Student: The target is beta-glucosidase from Aspergillus kawachii, possibly just one domain of it: MVFQCDKIFYTDLNVPSIEALSVYPSGKKSVSRPVNLWDVIANVTVSVTNTGDRARAEIPQLYLSYPESAKQPVRQLQGFERVELARRERSTVTFPIRRQDVSFWDVEAEQWAVKEGEYKFSAGASSRDLRLSRTVTIRTDRCLVLAVVRVINNSLIV

The starting minibinder is: GPEEDRKFLIEAFNLAEEVERKLESLSPEKRQALINYVGQPLDPSLSKQQKMQTILDRLNAARAFADSQ

Predicted structure:
């Protein structure tokens, strides 16, 4: 995606694999409320290059599109960073993604719940100028099934 | 033997999946309690067959608890 008139290029959008998440945040830290909504689940990165002859500032933005089952707006701004780029300079911008960014209020559980499905991360200069996209699947752990696996593996030879 | 192990694994994971589906309707506190209960370490002095039966007993108890809610 290269334009002759565009002096700022976006490359190398990287969305790491996100390990399966428990549906609900952990409460195991004590008898106090679980507050693991702040936990970073992935660091999304993108590289921005000033191919021009003069220093420029850019504000890279990251947008998140949710699975259809979440019934959310088309896209939400997840982060932005201002970078100063010297002539021909390349910089890598990091956007931390937190559990809360993929969690939605579950009225029946009275708790934030992760919605599993396909999430699309888009990086660009504005909501109307998205340059790169990657889709990743977020899955939720079957926490009870996993507990059974661990008991078997730790205690039995089957 | 290997046939008994395979039969146990099928039964245990079928029960685990059933209980997992039932957890969705429980409060986070009760859900975590069941996960902790099922995941308890096994007494190392038990025989292999006793350990297998203990796992099945836990899963059946968890199912019964979830059904009662």

Tutor: Every structure and binding outcome here comes from computation, not from measurement.

Student: Could Glu17 to His with Asn36 to Asp cost the binder some of its grip on the target?

Tutor: No, the predicted grip tightens, and this mutant becomes the parent sequence. His17 gives up the glutamate's salt bridge to the target's Arg142 but still rests on Val145. In the binder's second helix, Asn36 has no steady contact, whereas Asp36 packs against the target's Ser22 and Val23 and hydrogen-bonds to the backbone of Val23 and Tyr24. A carboxylate suits exposed backbone NH groups, which may explain the gain, though neither edit appears alone.

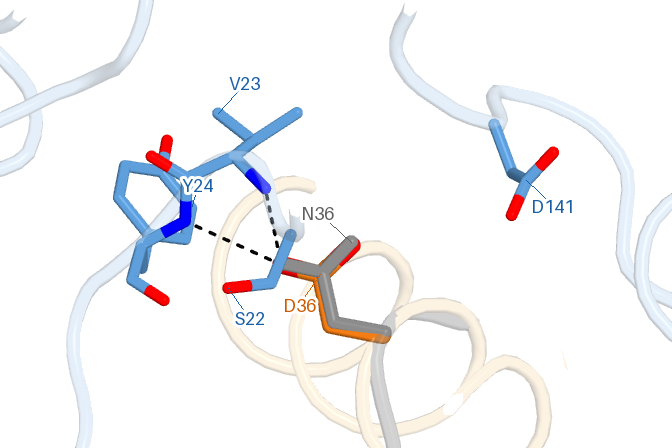
Asn36 to Asp beside the target's Ser22, Val23, Tyr24 and Asp141, with the old side chain gray, the new one orange and target residues blue. Dashes in these pictures mark polar contacts in a single prediction; the text goes by what most predictions agree on, which may be fewer bonds.

Student: Would you keep or drop the mutant with Leu23 to Met and Glu29 to Ser?

Tutor: Keep it as the new parent sequence; predicted binding improves. Met23 lies against the target's Leu144 as the leucine does, and Ser29 retains the contact with Ala109. The binder's Lys48 loses a hydrogen bond to the target's Ile157 backbone, so the contacts don't explain the gain.

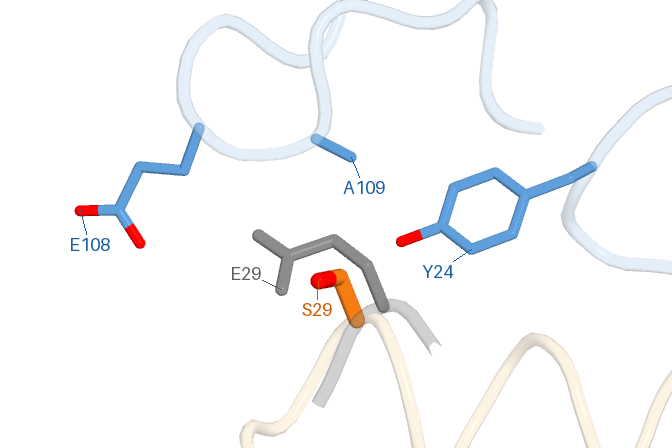
Glu29 to Ser near the target's Tyr24, Glu108 and Ala109.

Student: Glu20 to Lys with Gln40 to Leu would impair recognition of the target. True?

Tutor: True, predicted recognition is severely impaired, with no reliable pose. Glu20, in the binder's first helix, hydrogen-bonds to the backbone of the target's Leu144 and Val145, where a helix begins. Such NH groups need an acceptor, which lysine lacks. That makes Lys20 the likelier cause, since the loop residue Gln40 only grazes the target's Val151.

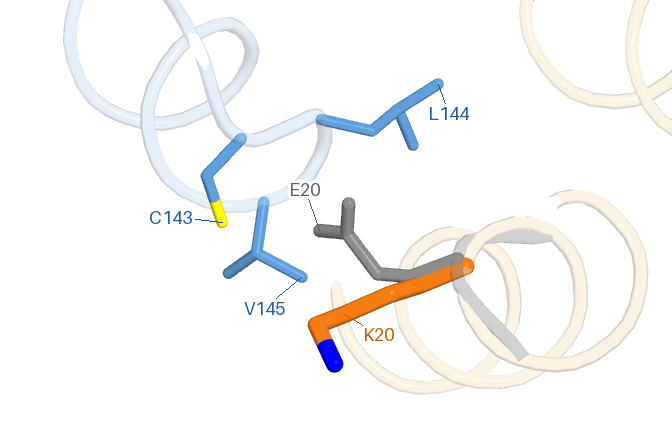
Glu20 to Lys beside the target's Cys143, Leu144 and Val145.

Student: Would Leu42 to Gly with Leu59 to Phe make the binder better?

Tutor: Probably not; it looks far worse in the model. Leu42, in a binder loop, covers the target's Val151 and Ser155, and glycine makes no lasting contact. Phe59, in the third helix, still meets the target's Val148, but the binder's Ala16 and His17 leave Val145. Lost hydrophobic cover and crowding by the ring could both contribute.

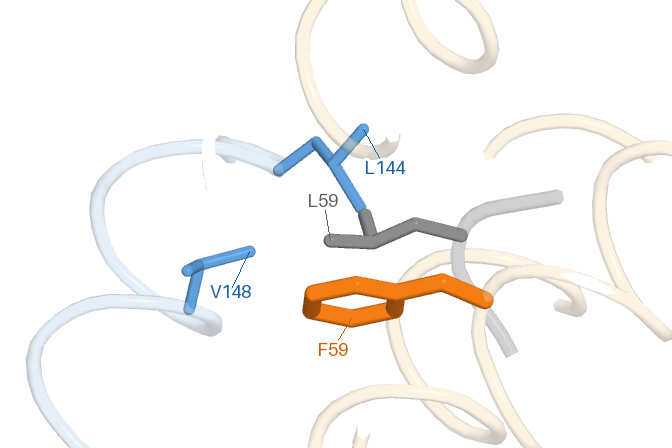
Leu59 to Phe next to the target's Leu144 and Val148.

Student: Explain briefly how Ser29 to Leu with Ile55 to Phe changes binding.

Tutor: It erodes predicted binding. Leu29 trades the target's Ala109 for Tyr24. Ile55 touches the target's Val151, and Phe55 reaches Val148 and Ile152 as well, but the binder's Leu59 loses Val148. The ring may displace its neighbor rather than fill a gap.

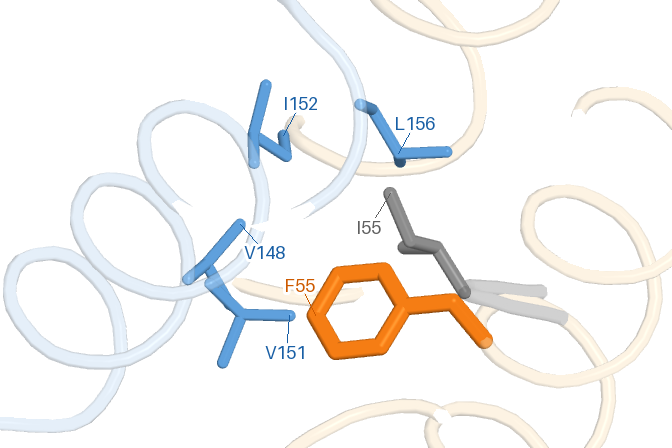
Ile55 to Phe among the target's Val148, Val151, Ile152 and Leu156.

Student: Could Phe13 to Arg with Ile35 to Leu loosen the grip?

Tutor: Yes, the predicted grip loosens drastically, and no convincing pose emerges. Phe13 lies across the target's Val145, Val148, Val149 and Ile152, a greasy surface ill suited to arginine's charge. Ile35 fits along the target's stretch from Asp141 to Leu144, where leucine's different branching may also matter.

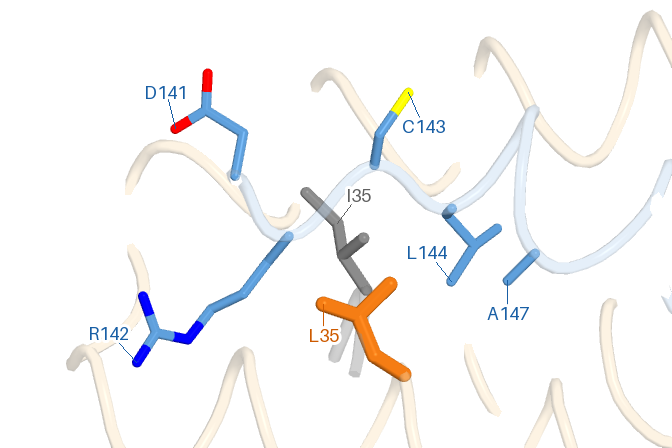
Ile35 to Leu beside the target's Asp141 through Leu144 and Ala147.

Student: Keep or drop Ala16 to Trp with Ala33 to Glu?

Tutor: Drop it; predicted binding suffers badly, and the pose is uncertain. Ala16 sits against the target's Val145, probably with too little room for tryptophan. Ala33 only brushes the target's Tyr24, though a cost from glutamate there can't be excluded.

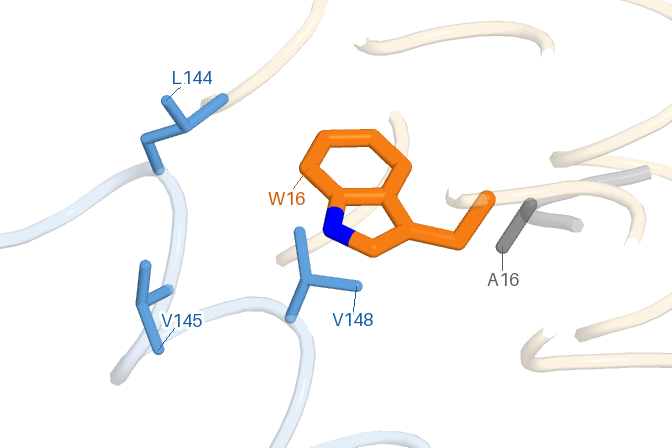
Ala16 to Trp facing the target's Leu144, Val145 and Val148.

Student: Ile35 to Thr with Val38 to Ile would impair recognition. True?

Tutor: True, modelled recognition is much poorer and the binder shifts. Of the target stretch that Ile35 covers, the smaller, polar Thr35 retains only Cys143. Ile38 keeps valine's contact with the target's Leu144 and adds Val148, but the binder's Leu9, Ser29 and Gln32 all lose contacts. Changed packing here seems to unsettle distant parts of the interface.

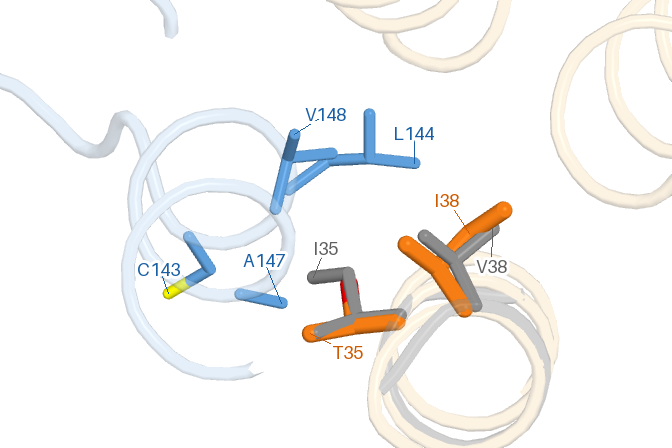
Ile35 to Thr and Val38 to Ile near the target's Cys143, Leu144, Ala147 and Val148.

Student: Would Ile35 to Met with Lys51 to Ala be an improvement?

Tutor: Probably not; the prediction is much worse. Met35 holds the target's Cys143 and Leu144 but misses Asp141 and Arg142, so hydrophobicity alone may not suffice. Lys51 hydrogen-bonds to the target's Ser155 backbone and leans on Leu156; alanine loses the bond and hardly reaches the leucine. The binder's Gln32 and Asp36 also each lose a hydrogen bond.

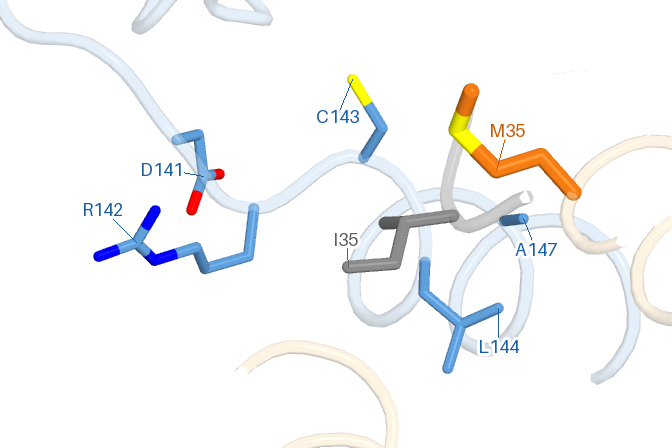
Ile35 to Met beside the target's Asp141 through Leu144 and Ala147.

Student: How does Glu20 to Trp with Gly39 to Tyr change binding?

Tutor: It sharply erodes predicted binding, leaving no dependable pose. Tryptophan cannot accept Glu20's hydrogen bonds from the target's Leu144 and Val145. Gly39 comes close enough to bond to the target's Arg150 through its own backbone, so a tyrosine ring may clash. Either edit could be responsible.

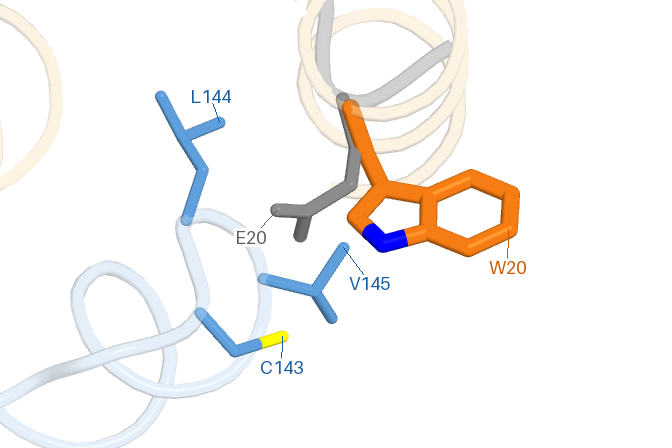
Glu20 to Trp beside the target's Cys143, Leu144 and Val145.

Student: Could Glu20 to Gln with Leu34 to Gln cost some grip?

Tutor: No, the predicted grip tightens, and this becomes the parent sequence. Gln20 loses the contact with the target's Cys143 but preserves the hydrogen bonds to Leu144 and Val145. Its amide oxygen is an acceptor at the same reach, suggesting that negative charge is unnecessary. Binder position 34 only skims the target's Leu144 before and after. The contacts leave the gain itself unexplained.

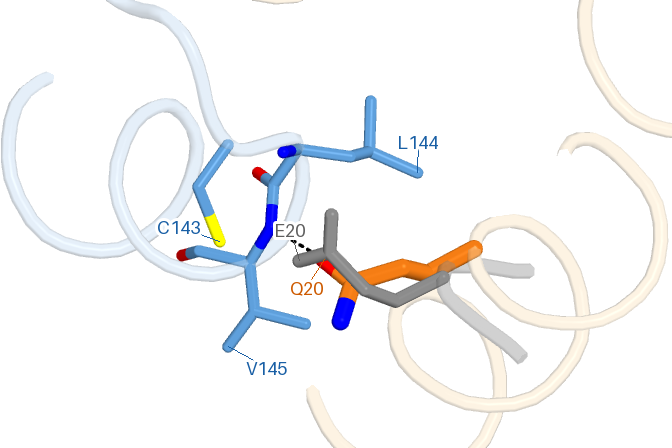
Glu20 to Gln beside the target's Cys143, Leu144 and Val145.

Student: Would you keep Ile35 to Glu with Asp36 to Ser?

Tutor: Drop it; predicted binding collapses, with no trustworthy pose. Glu35 puts a charge where isoleucine packs against the target's Cys143 and Leu144. Ser36 is shorter than aspartate and uncharged, so it probably serves the backbone of the target's Val23 and Tyr24 less well.

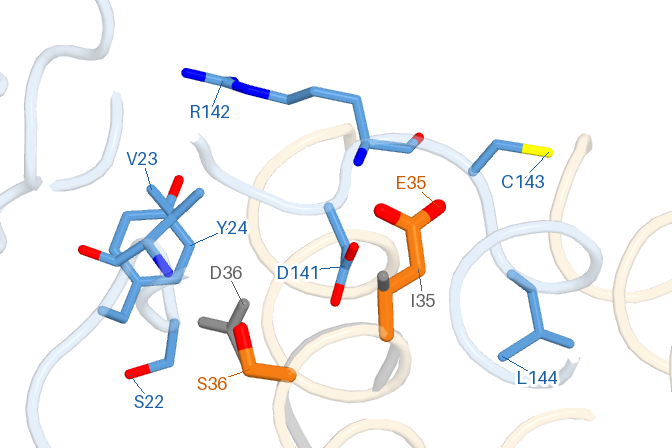
Ile35 to Glu and Asp36 to Ser facing the target's Ser22 through Tyr24 and Asp141 through Leu144.

Student: Gln32 to Glu with Leu42 to Ala would impair recognition. True?

Tutor: True, and the predicted loss is large. Gln32 packs on the target's Val23 and Tyr24 and hydrogen-bonds to the Asp141 backbone. Glu32 merely grazes the target's Thr140 and Arg142, perhaps because it cannot donate a hydrogen bond. Ala42 bonds to the target's Ser155 through its backbone but no longer covers Val151. A new salt bridge from the binder's Asp36 to the target's Arg142 doesn't compensate.

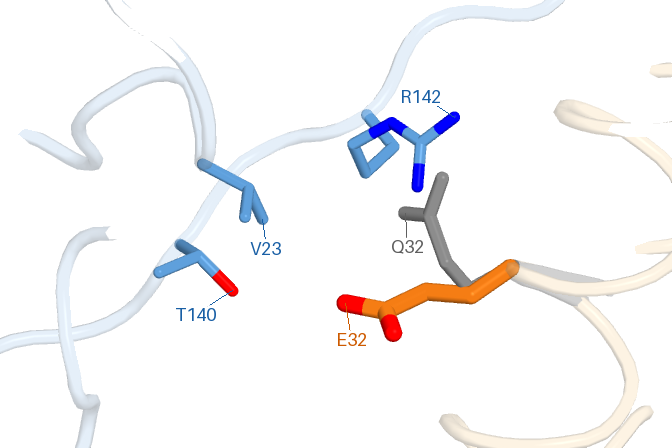
Gln32 to Glu near the target's Val23, Thr140 and Arg142.

Student: Would Gln40 to Asp with Met52 to Leu make the binder better?

Tutor: Probably not; it looks far worse, and the model cannot place it with confidence. Met52 rests on the target's Leu156, and Gln40 scarcely meets Val151. Branched leucine might fit poorly, or aspartate might disturb the binder's loop, but these modest contacts don't explain so large a drop.

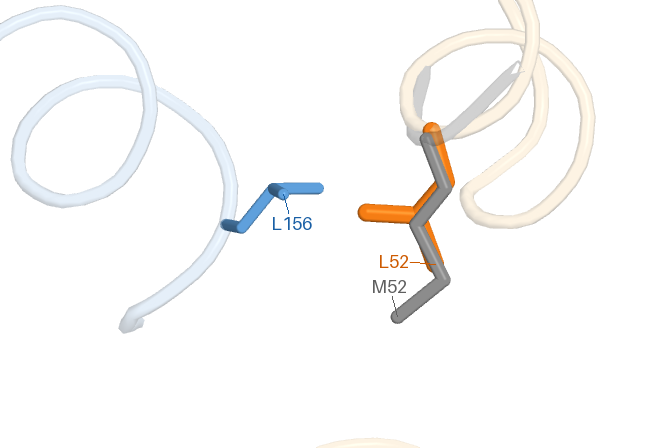
Met52 to Leu next to the target's Leu156.

Student: What does Ala16 to Trp with Gly39 to Tyr do to binding?

Tutor: It greatly erodes predicted binding, and no clear pose remains. Large rings replace small residues lying close to the target's Val145 and Arg150. Each edit has also fared badly with another partner, which suggests crowding without isolating either one.

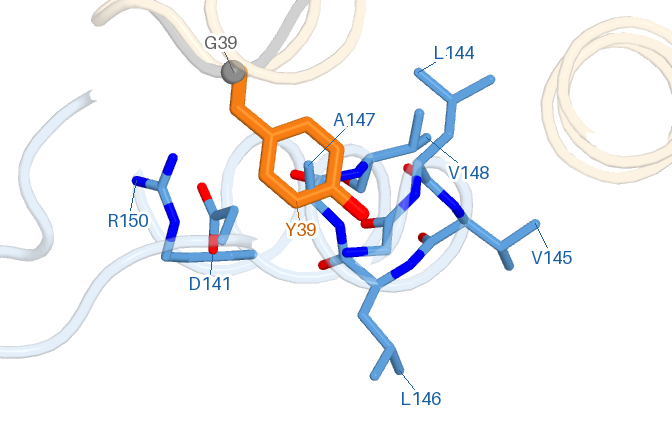
Gly39 to Tyr amid the target's Asp141, Cys143 through Val148, and Arg150.

Student: Could Gln32 to Arg with Leu59 to Phe weaken the binder's hold?

Tutor: Yes, the predicted hold is far weaker, and the pose is unresolved. Arginine can donate hydrogen bonds, but may be too long for Gln32's place between the target's Val23, Tyr24 and Asp141. Leu59 lies on the target's Leu144 and Val148, and phenylalanine there again accompanies a large loss.

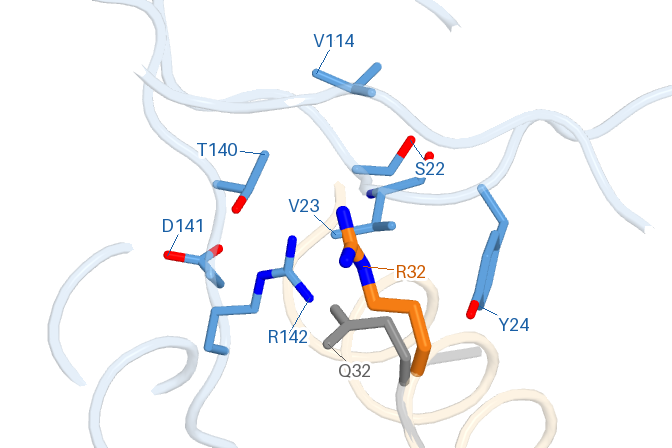
Gln32 to Arg near the target's Ser22 through Tyr24 and Thr140 through Arg142.

Student: Keep or drop Val19 to Ala with Gln32 to Ser?

Tutor: Drop it; predicted binding suffers heavily. Val19 packs against the target's Leu144, which alanine hardly reaches. Ser32 hydrogen-bonds to the target's Arg142 but abandons Val23, Tyr24 and Asp141. Both side chains seem too short, and the binder's Asp36 again pairs with the target's Arg142 without rescuing the mutant.

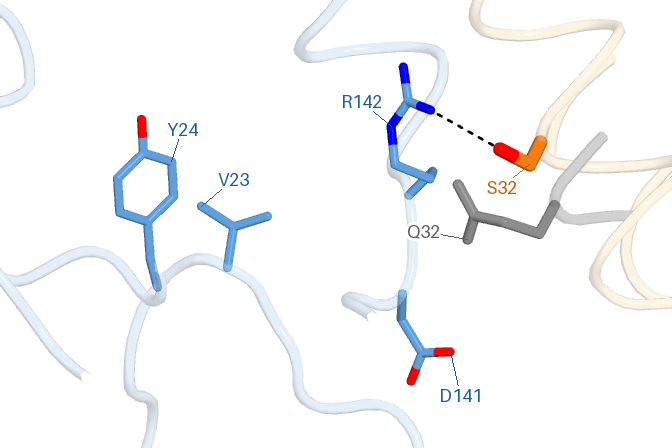
Gln32 to Ser near the target's Val23, Tyr24, Asp141 and Arg142.

Student: Ala33 to Gln with Gly39 to Ala would impair recognition. True?

Tutor: Not true; predicted recognition improves, and both edits enter the parent sequence. Gln33 packs against the target's Tyr24, which alanine only brushes. Ala39 keeps the backbone hydrogen bond to the target's Arg150 and adds contact with Asp141. A methyl group apparently fits where tyrosine may not, and alanine generally favors a helix more than glycine does. Either edit could supply the gain.

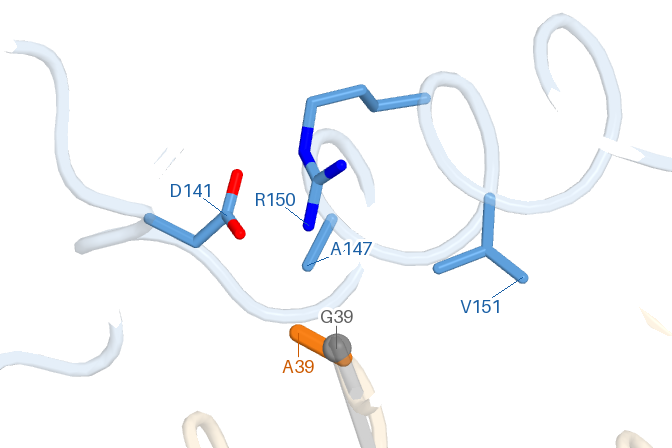
Gly39 to Ala among the target's Asp141, Ala147, Arg150 and Val151.

Student: Which design comes out best?

Tutor: That last mutant, which has a confidently modelled interface and is predicted to bind far better than the start: GPEEDRKFLIEAFNLAHEVQRKMESLSPSKRQQQIDYVAQPLDPSLSKQQKMQTILDRLNAARAFADSQ

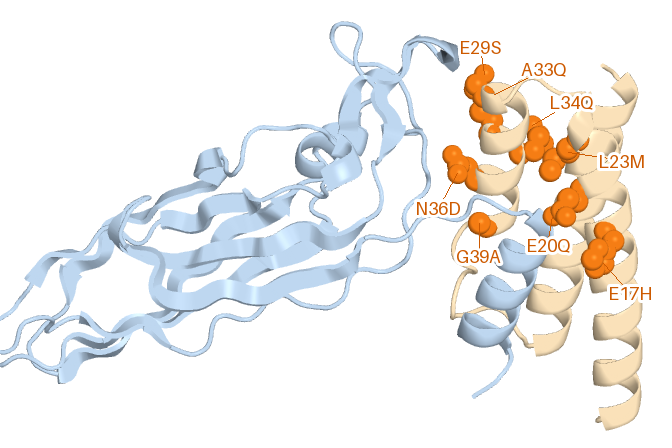
The whole final complex, with the target pale blue, the binder pale orange and side chains that differ from the start as orange spheres.

Student: What does this target want from a binder?

Tutor: The predictions favor close hydrophobic cover of the target's helical surface from Leu144 to Leu156. The binder supplies it with Phe8, Leu9, Phe13, Val19, Met23, Val38, Leu42, Met52, Ile55 and Leu59, while Ile35 fits the adjoining target loop. Small residues suit binder positions 16 and 39.

They also favor polar side chains that reach the target's backbone: an acceptor such as Gln20 for Leu144 and Val145, Gln32 for Asp141, Asp36 for Val23 and Tyr24, and Lys51 for Ser155. A salt bridge to the target's Arg142 appears dispensable.

Because edits come in pairs, individual lessons are inferences. Still, the predictions argue against large rings at binder positions 16, 20, 39, 55 and 59, charges at 13 and 35, lysine at 20, shortening Val19 or Leu42, and replacing Gln32 or Ile35, even with similar residues.